The surface that this nanobody covers on its target, a pentapeptide repeat-containing protein from Paenibacillaceae, consists mostly of loops, with a few residues from strands. It mixes acidic and basic side chains with small polar groups, isoleucines and aromatic rings.

Target sequence: MRIHTELTLAEFKELLRSGENHFSNIEVIESGELHDYNLDEVVFEECILTLDFSSSTFRKAKVIDSNIKTCIFANANLSNAEFINNSIEHCIFSHADITGITFVQNSRYSSECTLQDLMELVKE

Starting nanobody: QVQLVESGGGLVQAGGSLRLSCAASGFIRSNLDIYWYRQAPGKEREWVAAINLLIDRPEYADSVKGRFTISRDNAKNTVYLQMNSLKPEDTAVYYCYVDGREEYWGQGTQVTVSA

Predicted complex (target, then binder):
Amino acid sequence: MRIHTELTLAEFKELLRSGENHFSNIEVIESGELHDYNLDEVVFEECILTLDFSSSTFRKAKVIDSNIKTCIFANANLSNAEFINNSIEHCIFSHADITGITFVQNSRYSSECTLQDLMELVKE
Amino acid sequence: QVQLVESGGGLVQAGGSLRLSCAASGFIRSNLDIYWYRQAPGKEREWVAAINLLIDRPEYADSVKGRFTISRDNAKNTVYLQMNSLKPEDTAVYYCYVDGREEYWGQGTQVTVSA
């Protein structure tokens, strides 16, 4: 049962290594780096994350109803991912691959961040 | 136990400069993220600037871009806001804010820009 659960970064990494890819109502309570990780098809639902995912892959991943403020997706492969109804203040998307992304109802500083806004963030 | 202390506000003529500081104490988390907000009389609080704690990358509201510069001293848990080319429209109480699982607001520091 995935009711709100606090995880250290080490615990989160161990769950990923063991093959877990569906996270509901978790908080990773530390910031840290997950560079070059394969997170394809991961599901984050109602999660709180402050992580550097630079150069990681999120092909077909789902990030839904989550607080991902400050997360870094620089050079990440986000192709065909779904980012729906998230808080994304400070997120960095520089040079991410957003081909086929579903990007709806995300908020940035109390305003909607549209797909068009994301297309500009990728160029930064 | 977290305390956020803003300082550096005051009265300045249009075109002038001020430097605000926000020091955080009593809070020990590596993911402490500090934002600047402001509230003008009769208006809602609005975001001004932030700096990404992971890579020290600043972001600014459009209304202050090019005039304000945010910086961070992680060793002191302090964030600075250098405000140049101030306009009367920048008159507000400036708050620092920590976002995360717990929300903390400072007491605010008044900035008044006279014409």
């Amino acid at each position: 049962m995935r009711i709100h659960t606090e995880l250290t970064l080490a615990e989160f990494k161990e769950l990923l290594r063991s093959g877990e890819n569906h996270f509901s109502n978790i908080e990773v309570i530390e910031s840290g780096e997950l560079h070059d990780y394969n997170l394809d098809e991961v599901v984050f639902e109602e999660c709180i994350l402050t992580l550097d995912f630079s150069s990681s892959t999120f092909r077909k991943a789902k990030v839904i109803d989550s607080n991902i403020k400050t997360c870094i997706f620089a050079n990440a492969n986000l192709s065909n991912a779904e980012f729906i109804n998230n808080s994304i203040e400070h997120c960095i998307f520089s040079h991410a691959d957003i081909t086929g992304i579903t990007f709806v109802q995300n908020s940035r500083y109390s305003s909607e961040c549209t797909l068009q806004d994301l297309m500009e963030l990728v160029k930064e | 136990q977290v305390q956020l202390v803003e300082s550096g506000g005051g009265l300045v003529q249009a075109g002038g400069s001020l430097r605000l500081s926000c020091a955080a104490s009593g809070f020990i988390r590596s993911n402490l993220d500090i934002y600047w907000y402001r509230q003008a009389p009769g208006k809602e609080r609005e975001w001004v600037a932030a700096i990404n704690l992971l890579i020290d990358r600043p972001e600014y509201a459009d209304s202050v871009k090019g005039r304000f510069t945010i910086s961070r001293d992680n060793a002191k848990n302090t964030v600075y806001l250098q405000m140049n080319s101030l306009k009367p429209e920048d008159t507000a109480v400036y708050y620092c804010y920590v976002d995360g699982r717990e929300e903390y607001w400072g007491q605010g520091t008044q900035v008044t820009v006279s014409a």

Residues are numbered sequentially along each chain, not by an antibody scheme. All structures are computed, and each effect on binding is a judgement drawn from a predicted interface, not a measurement. The starting design, which cannot be placed reliably on the target, is the first running best.

## Mutant 1: L54M

What happens when the binder's Leu54, in CDR2, becomes methionine?

Result: Predicted binding is reduced. Methionine is also hydrophobic, but longer and unbranched. Neither design has a dependable position on the target, so contacts cannot explain the difference. Leu54 stays.

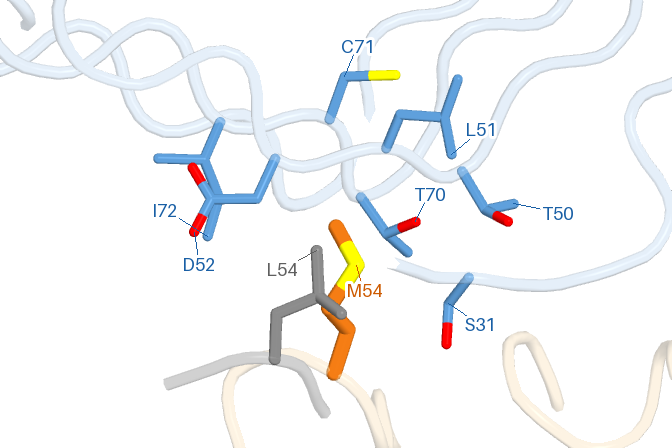
L54M near target Thr50, Asp52 and Ile72, with the old side chain gray, the new one orange and target residues blue. These views use one predicted model apiece and draw its polar contacts as dashes; the text counts only contacts that most of the models share.

## Mutant 2: L54Y

How does the binder fare with an aromatic tyrosine at the same position?

Result: This change is also predicted to weaken binding. The placement remains uncertain, leaving no contact to blame. Leucine is kept over both of its larger replacements.

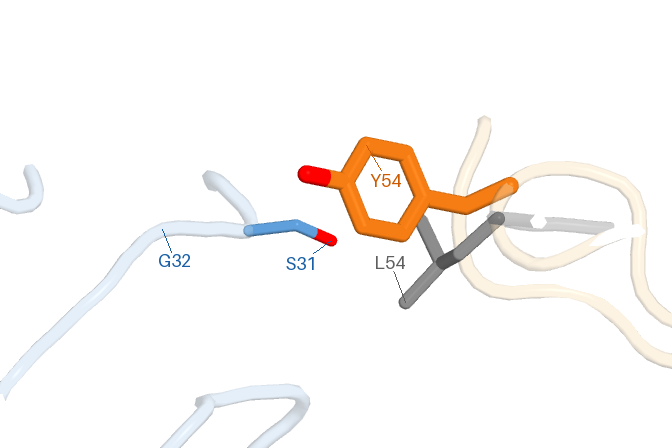
L54Y near target Ser31 and Gly32, with the old binder laid onto the new pose.

## Mutant 3: N52T

What follows from swapping the binder's Asn52, in CDR2, for threonine?

Result: The modelled interaction gets weaker. An amide gives way to a shorter, branched side chain with a hydroxyl, but without a trustworthy complex the cause is unclear. Asn52 stays.

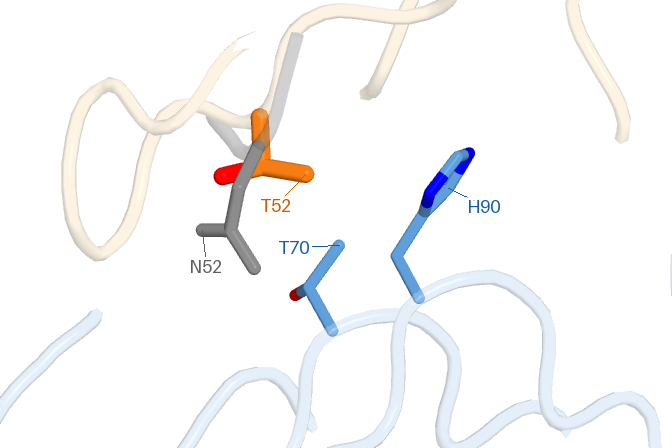
N52T near target Thr70 and His90, with the old binder laid onto the new pose.

## Mutant 4: D33R

What does reversing the charge of the binder's Asp33, in CDR1, do?

Result: Arginine reduces predicted binding and is dropped. The nanobody still has no well-defined placement, so a long, positive side chain does not appear to be what this position needs.

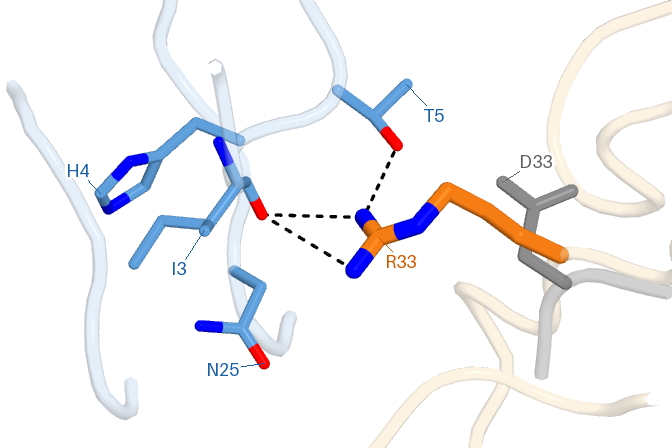
D33R near target Ile3, His4, Thr5 and Asn25, with the old binder laid onto the new pose.

## Mutant 5: D33N

What if the binder's Asp33 becomes neutral asparagine?

Result: The modelled interface deteriorates, and its geometry stays unresolved. Asparagine keeps roughly the shape and much of the polarity of aspartate, which suggests that removing the charge is not enough. The starting design remains the running best.

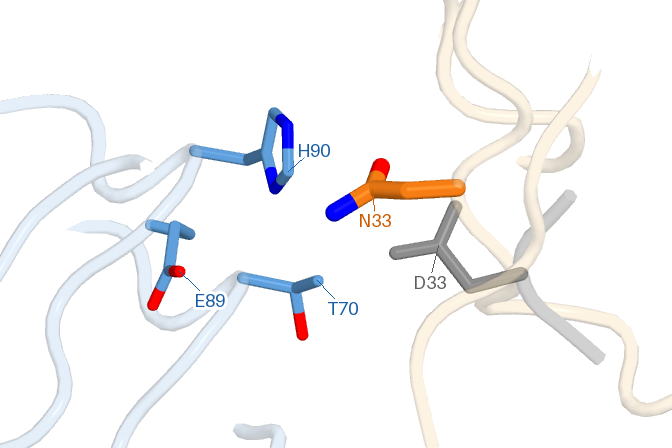
D33N beside target Thr70, Glu89 and His90.

## Mutant 6: D33L

How does leucine fare in place of the binder's Asp33?

Result: Predicted binding is improved. The nanobody now takes up a well-defined position, with Leu33 resting against the target's Thr70, Glu89 and His90.

These neighbours are polar, yet they offer a methyl group, methylene groups and a ring face for a hydrophobic side chain to cover. Aspartate may also have been repelled by the target's Glu89, but since neither asparagine nor arginine helps, nonpolar packing is the likelier explanation. D33L is carried forward.

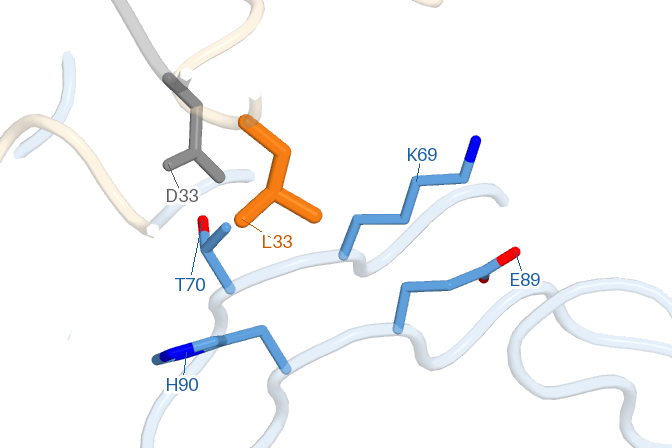
D33L among target Lys69, Thr70, Glu89 and His90.

## Mutant 7: P58L

What is the effect of replacing the binder's Pro58, in CDR2, with leucine?

Result: The modelled interaction gets much weaker. Pro58 only grazes the target's His90, yet the mutant can no longer be placed reliably. So slight a contact hardly explains the loss. Proline restricts the backbone and may hold its neighbours in position, and it is retained.

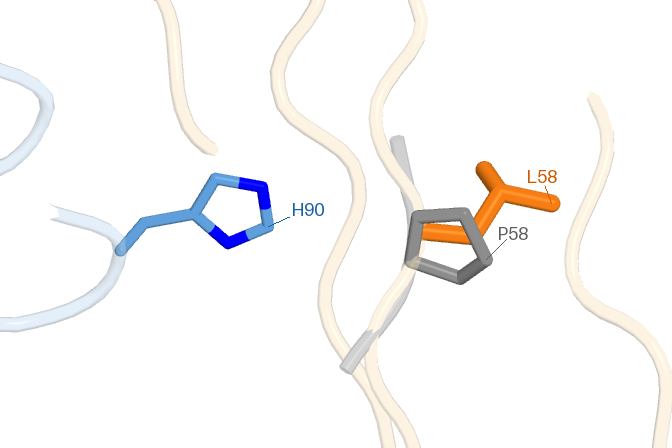
P58L next to target His90.

## Mutant 8: R101Y

What happens when the binder's Arg101, in CDR3, becomes tyrosine?

Result: Predicted binding is essentially unchanged. Arginine forms salt bridges with the target's Glu6 and Glu27, whereas tyrosine lies against the target's His4. The new packing may offset the lost charge pairs, or those pairs may contribute little. The running best keeps Arg101.

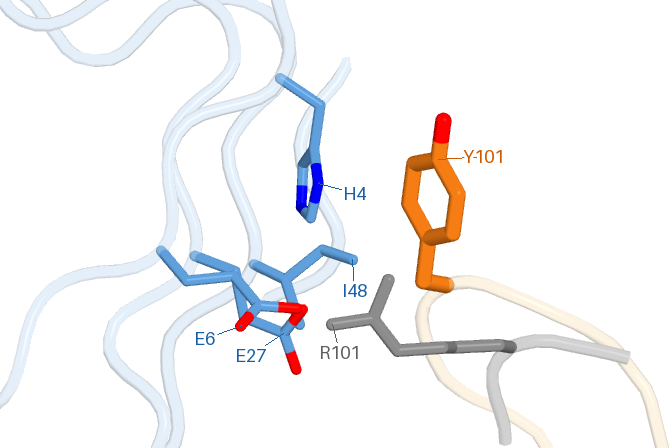
R101Y with target His4, Glu6, Glu27 and Ile48.

## Mutant 9: L32I

How does the design respond when its CDR1 residue Leu32 becomes isoleucine?

Result: The modelled interaction is about as strong as before. Leucine just brushes the target's Thr70, while isoleucine sits against both Thr50 and Thr70 of the target. The added contact brings no evident benefit, and Leu32 stays.

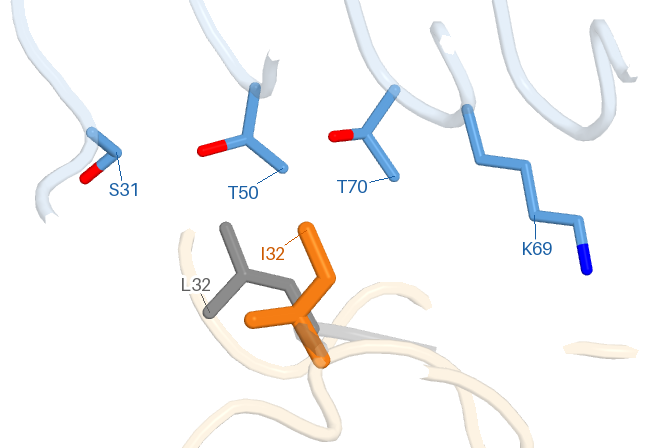
L32I with target Ser31, Thr50, Lys69 and Thr70.

## Mutant 10: E59H

What does histidine do in place of the binder's Glu59, in CDR2?

Result: It is predicted to weaken binding greatly. Glu59 engages three target residues, lying against His90, forming a salt bridge with Arg108 and hydrogen bonding to Tyr109. With histidine, the binder's position becomes uncertain. A mostly neutral ring probably cannot reproduce the carboxylate's pairing, so Glu59 is kept.

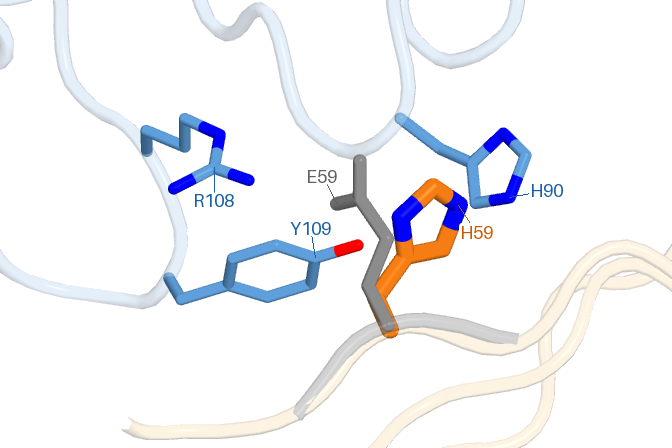
E59H near target His90, Arg108 and Tyr109, with the mutant laid onto the earlier design's pose.

## Mutant 11: D99E

What comes of lengthening the binder's Asp99, in CDR3, to glutamate?

Result: Predicted binding stays about level. Both acids form a salt bridge with the target's Lys69, although only aspartate also packs against it. The charge pair seems to tolerate an extra methylene group. Asp99 remains.

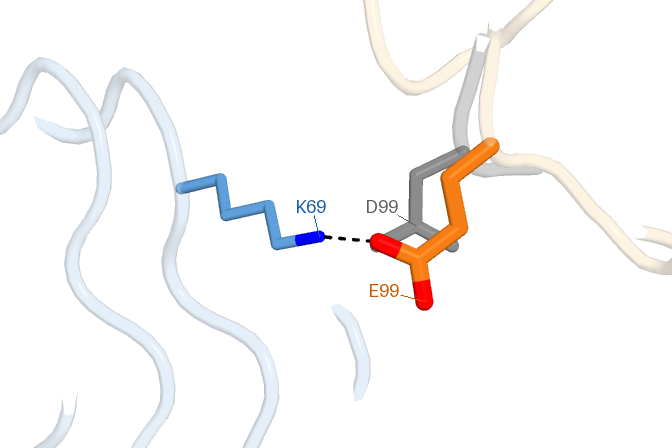
D99E beside target Lys69.

## Mutant 12: L33I

What if the binder's Leu33 is exchanged for its isomer, isoleucine?

Result: The modelled interface deteriorates sharply. Leucine's fit against the target's Thr70, Glu89 and His90 gives way to an unresolved placement. Isoleucine is similarly hydrophobic but branches closer to the backbone, so shape appears to matter here as well. Leu33 stays.

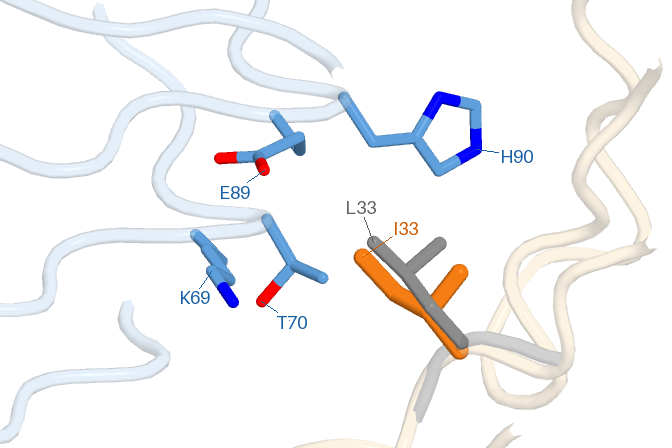
L33I among target Lys69, Thr70, Glu89 and His90.

## Mutant 13: E59A

How does the binder fare when its Glu59 becomes alanine?

Result: Predicted binding is greatly reduced, and no dependable complex emerges. A methyl group cannot supply the salt bridge to the target's Arg108 or the hydrogen bond to its Tyr109. With small alanine and bulky histidine both faring badly, the missing carboxylate is the likely common cause. Glu59 is retained.

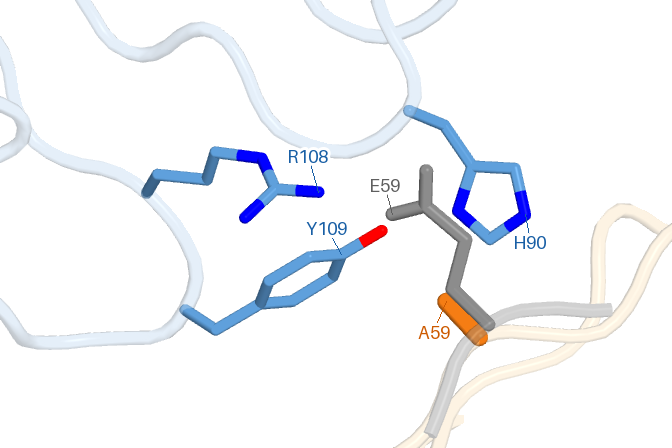
E59A with target His90, Arg108 and Tyr109.

## Mutant 14: R57Y

What is the effect of tyrosine in place of the binder's Arg57, in CDR2?

Result: The modelled interaction gets weaker. Tyrosine preserves the backbone hydrogen bond and packing with the target's His90, but loses arginine's contact with the target's Ile92. The binder's Glu59 gains a hydrogen bond to that same histidine, apparently too little to compensate. Arginine's flexible reach may be what counts, and it stays.

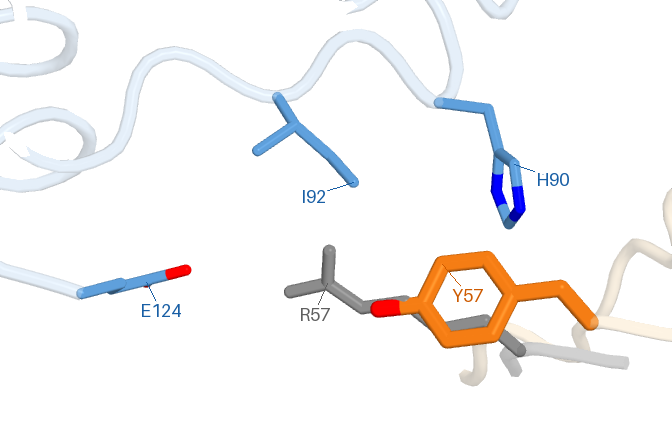
R57Y with target His90, Ile92 and Glu124.

## Mutant 15: Y35E

What happens when the binder's Tyr35, in CDR1, becomes glutamate?

Result: The change is predicted to strengthen binding. A hydrogen bond to the target's Lys69 becomes a salt bridge, and packing against the target's Tyr109 persists. The new acid lies near the target's Glu89, but attraction to the lysine plausibly outweighs that repulsion.

Contacts elsewhere may contribute too. The binder's Arg29 gains a salt bridge with target Glu6, and the binder's Arg57 adds hydrogen bonds to the backbone and side chain of target His90. Y35E joins D33L in the running best.

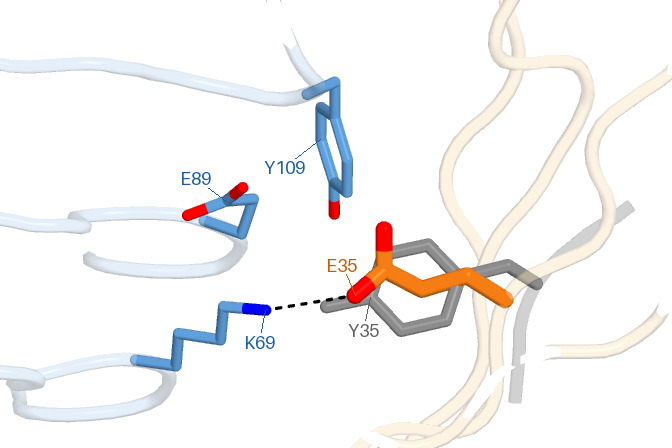
Y35E with target Lys69, Glu89 and Tyr109.

## Mutant 16: L33A

What follows from shortening the binder's Leu33 to alanine?

Result: The modelled interaction becomes far weaker, and the binder loses its defined position. Alanine is presumably too short to span the target's Thr70, Glu89 and His90 as leucine does. Together with the isoleucine mutant, this points to a need for both size and shape. Leu33 is kept.

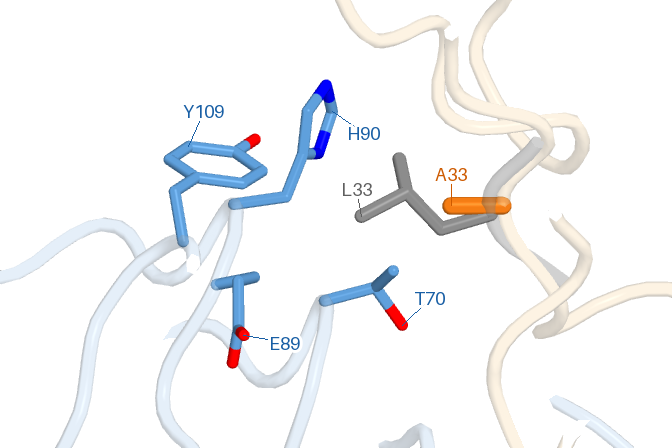
L33A near target Thr70, Glu89, His90 and Tyr109, with the mutant laid onto the earlier design's pose.

## Mutant 17: G100R

How does arginine fare in place of the binder's Gly100, in CDR3?

Result: The modelled interface improves greatly. Glycine only skims the target's Ile48 and Asn67. Arginine forms a salt bridge with target Glu27, lies against Ile48 and makes a backbone hydrogen bond to Asn67. Its hydrocarbon stem and charged tip seem well matched to a hydrophobic patch beside an acid.

Other binder residues gain contacts as well: Asn31 hydrogen bonds to target Ser31, the Asp99 backbone bonds to target Asn67, and Arg101 meets target Ile3. Part of the benefit may therefore come from CDR1 and CDR3 settling more closely. G100R is carried forward.

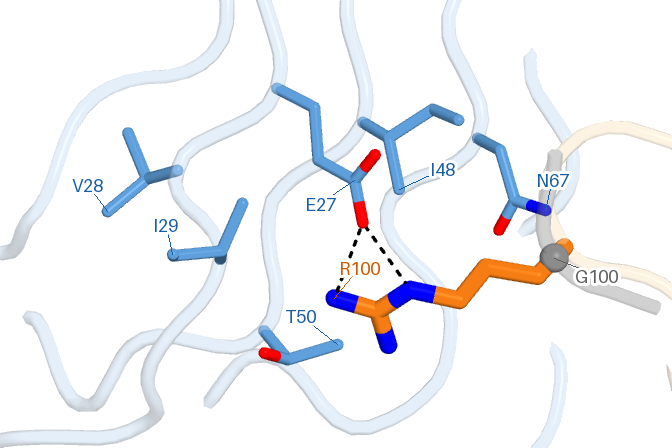
G100R with target Glu27, Ile29, Ile48 and Asn67.

## Mutant 18: R57Q

What does glutamine do in place of the binder's Arg57?

Result: Predicted binding is reduced. Glutamine keeps the backbone hydrogen bond and packing with target His90, but lacks arginine's additional hydrogen bonds to it and the contact with target Ile92. Tyrosine also loses that isoleucine contact, supporting the idea that reach matters.

Elsewhere, the binder's Asn52 and Glu59 gain packing against target His90 and Tyr109, respectively. However, the binder's Arg29 no longer rests on target Ile29, and its Asn31 loses the bond to target Ser31. Arg57 stays.

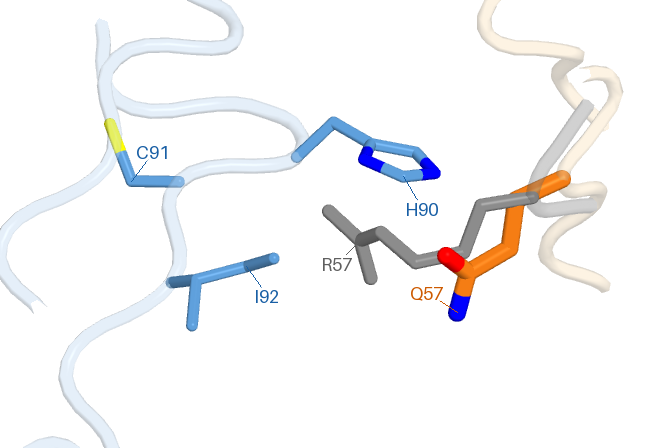
R57Q with target His90, Cys91 and Ile92.

## What this target wants

The best design overall is D33L+Y35E+G100R. Its predicted binding is far stronger than that of the starting nanobody, and its interface is modelled with confidence.

Final nanobody: QVQLVESGGGLVQAGGSLRLSCAASGFIRSNLLIEWYRQAPGKEREWVAAINLLIDRPEYADSVKGRFTISRDNAKNTVYLQMNSLKPEDTAVYYCYVDRREEYWGQGTQVTVSA

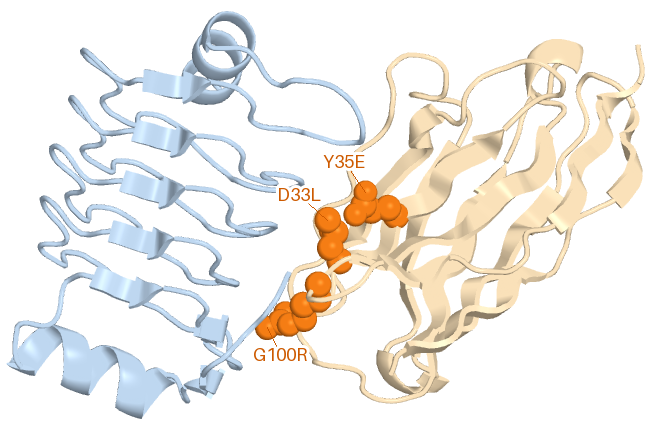
The whole final complex, with the target pale blue, the binder pale orange and the side chains of D33L+Y35E+G100R as orange spheres.

The predictions favor leucine at binder position 33, fitted against the target's Thr70, Glu89 and His90. Around it they favor complementary charges: glutamate at 35 and either acid at 99 for target Lys69, glutamate at 59 for target Arg108 and Tyr109, and arginine at 100 for target Glu27 and nearby Ile48. Arginine is also preferred at 57, where it spans target His90 and Ile92, with proline beside it at 58. The binder's Arg29 and Asn31 add polar contacts, and its Trp47 and Ala50 lie against target Tyr109, though no mutant tests these positions.

Binder positions 32 and 101 each tolerate the one alternative tried. The predictions argue against charged, polar, tiny or beta-branched side chains at 33, against giving up the acid at 59 or the proline at 58, and against tyrosine or glutamine at 57. Threonine at 52 and methionine or tyrosine at 54 are also disfavored, though that evidence comes only from designs with no reliable placement on the target.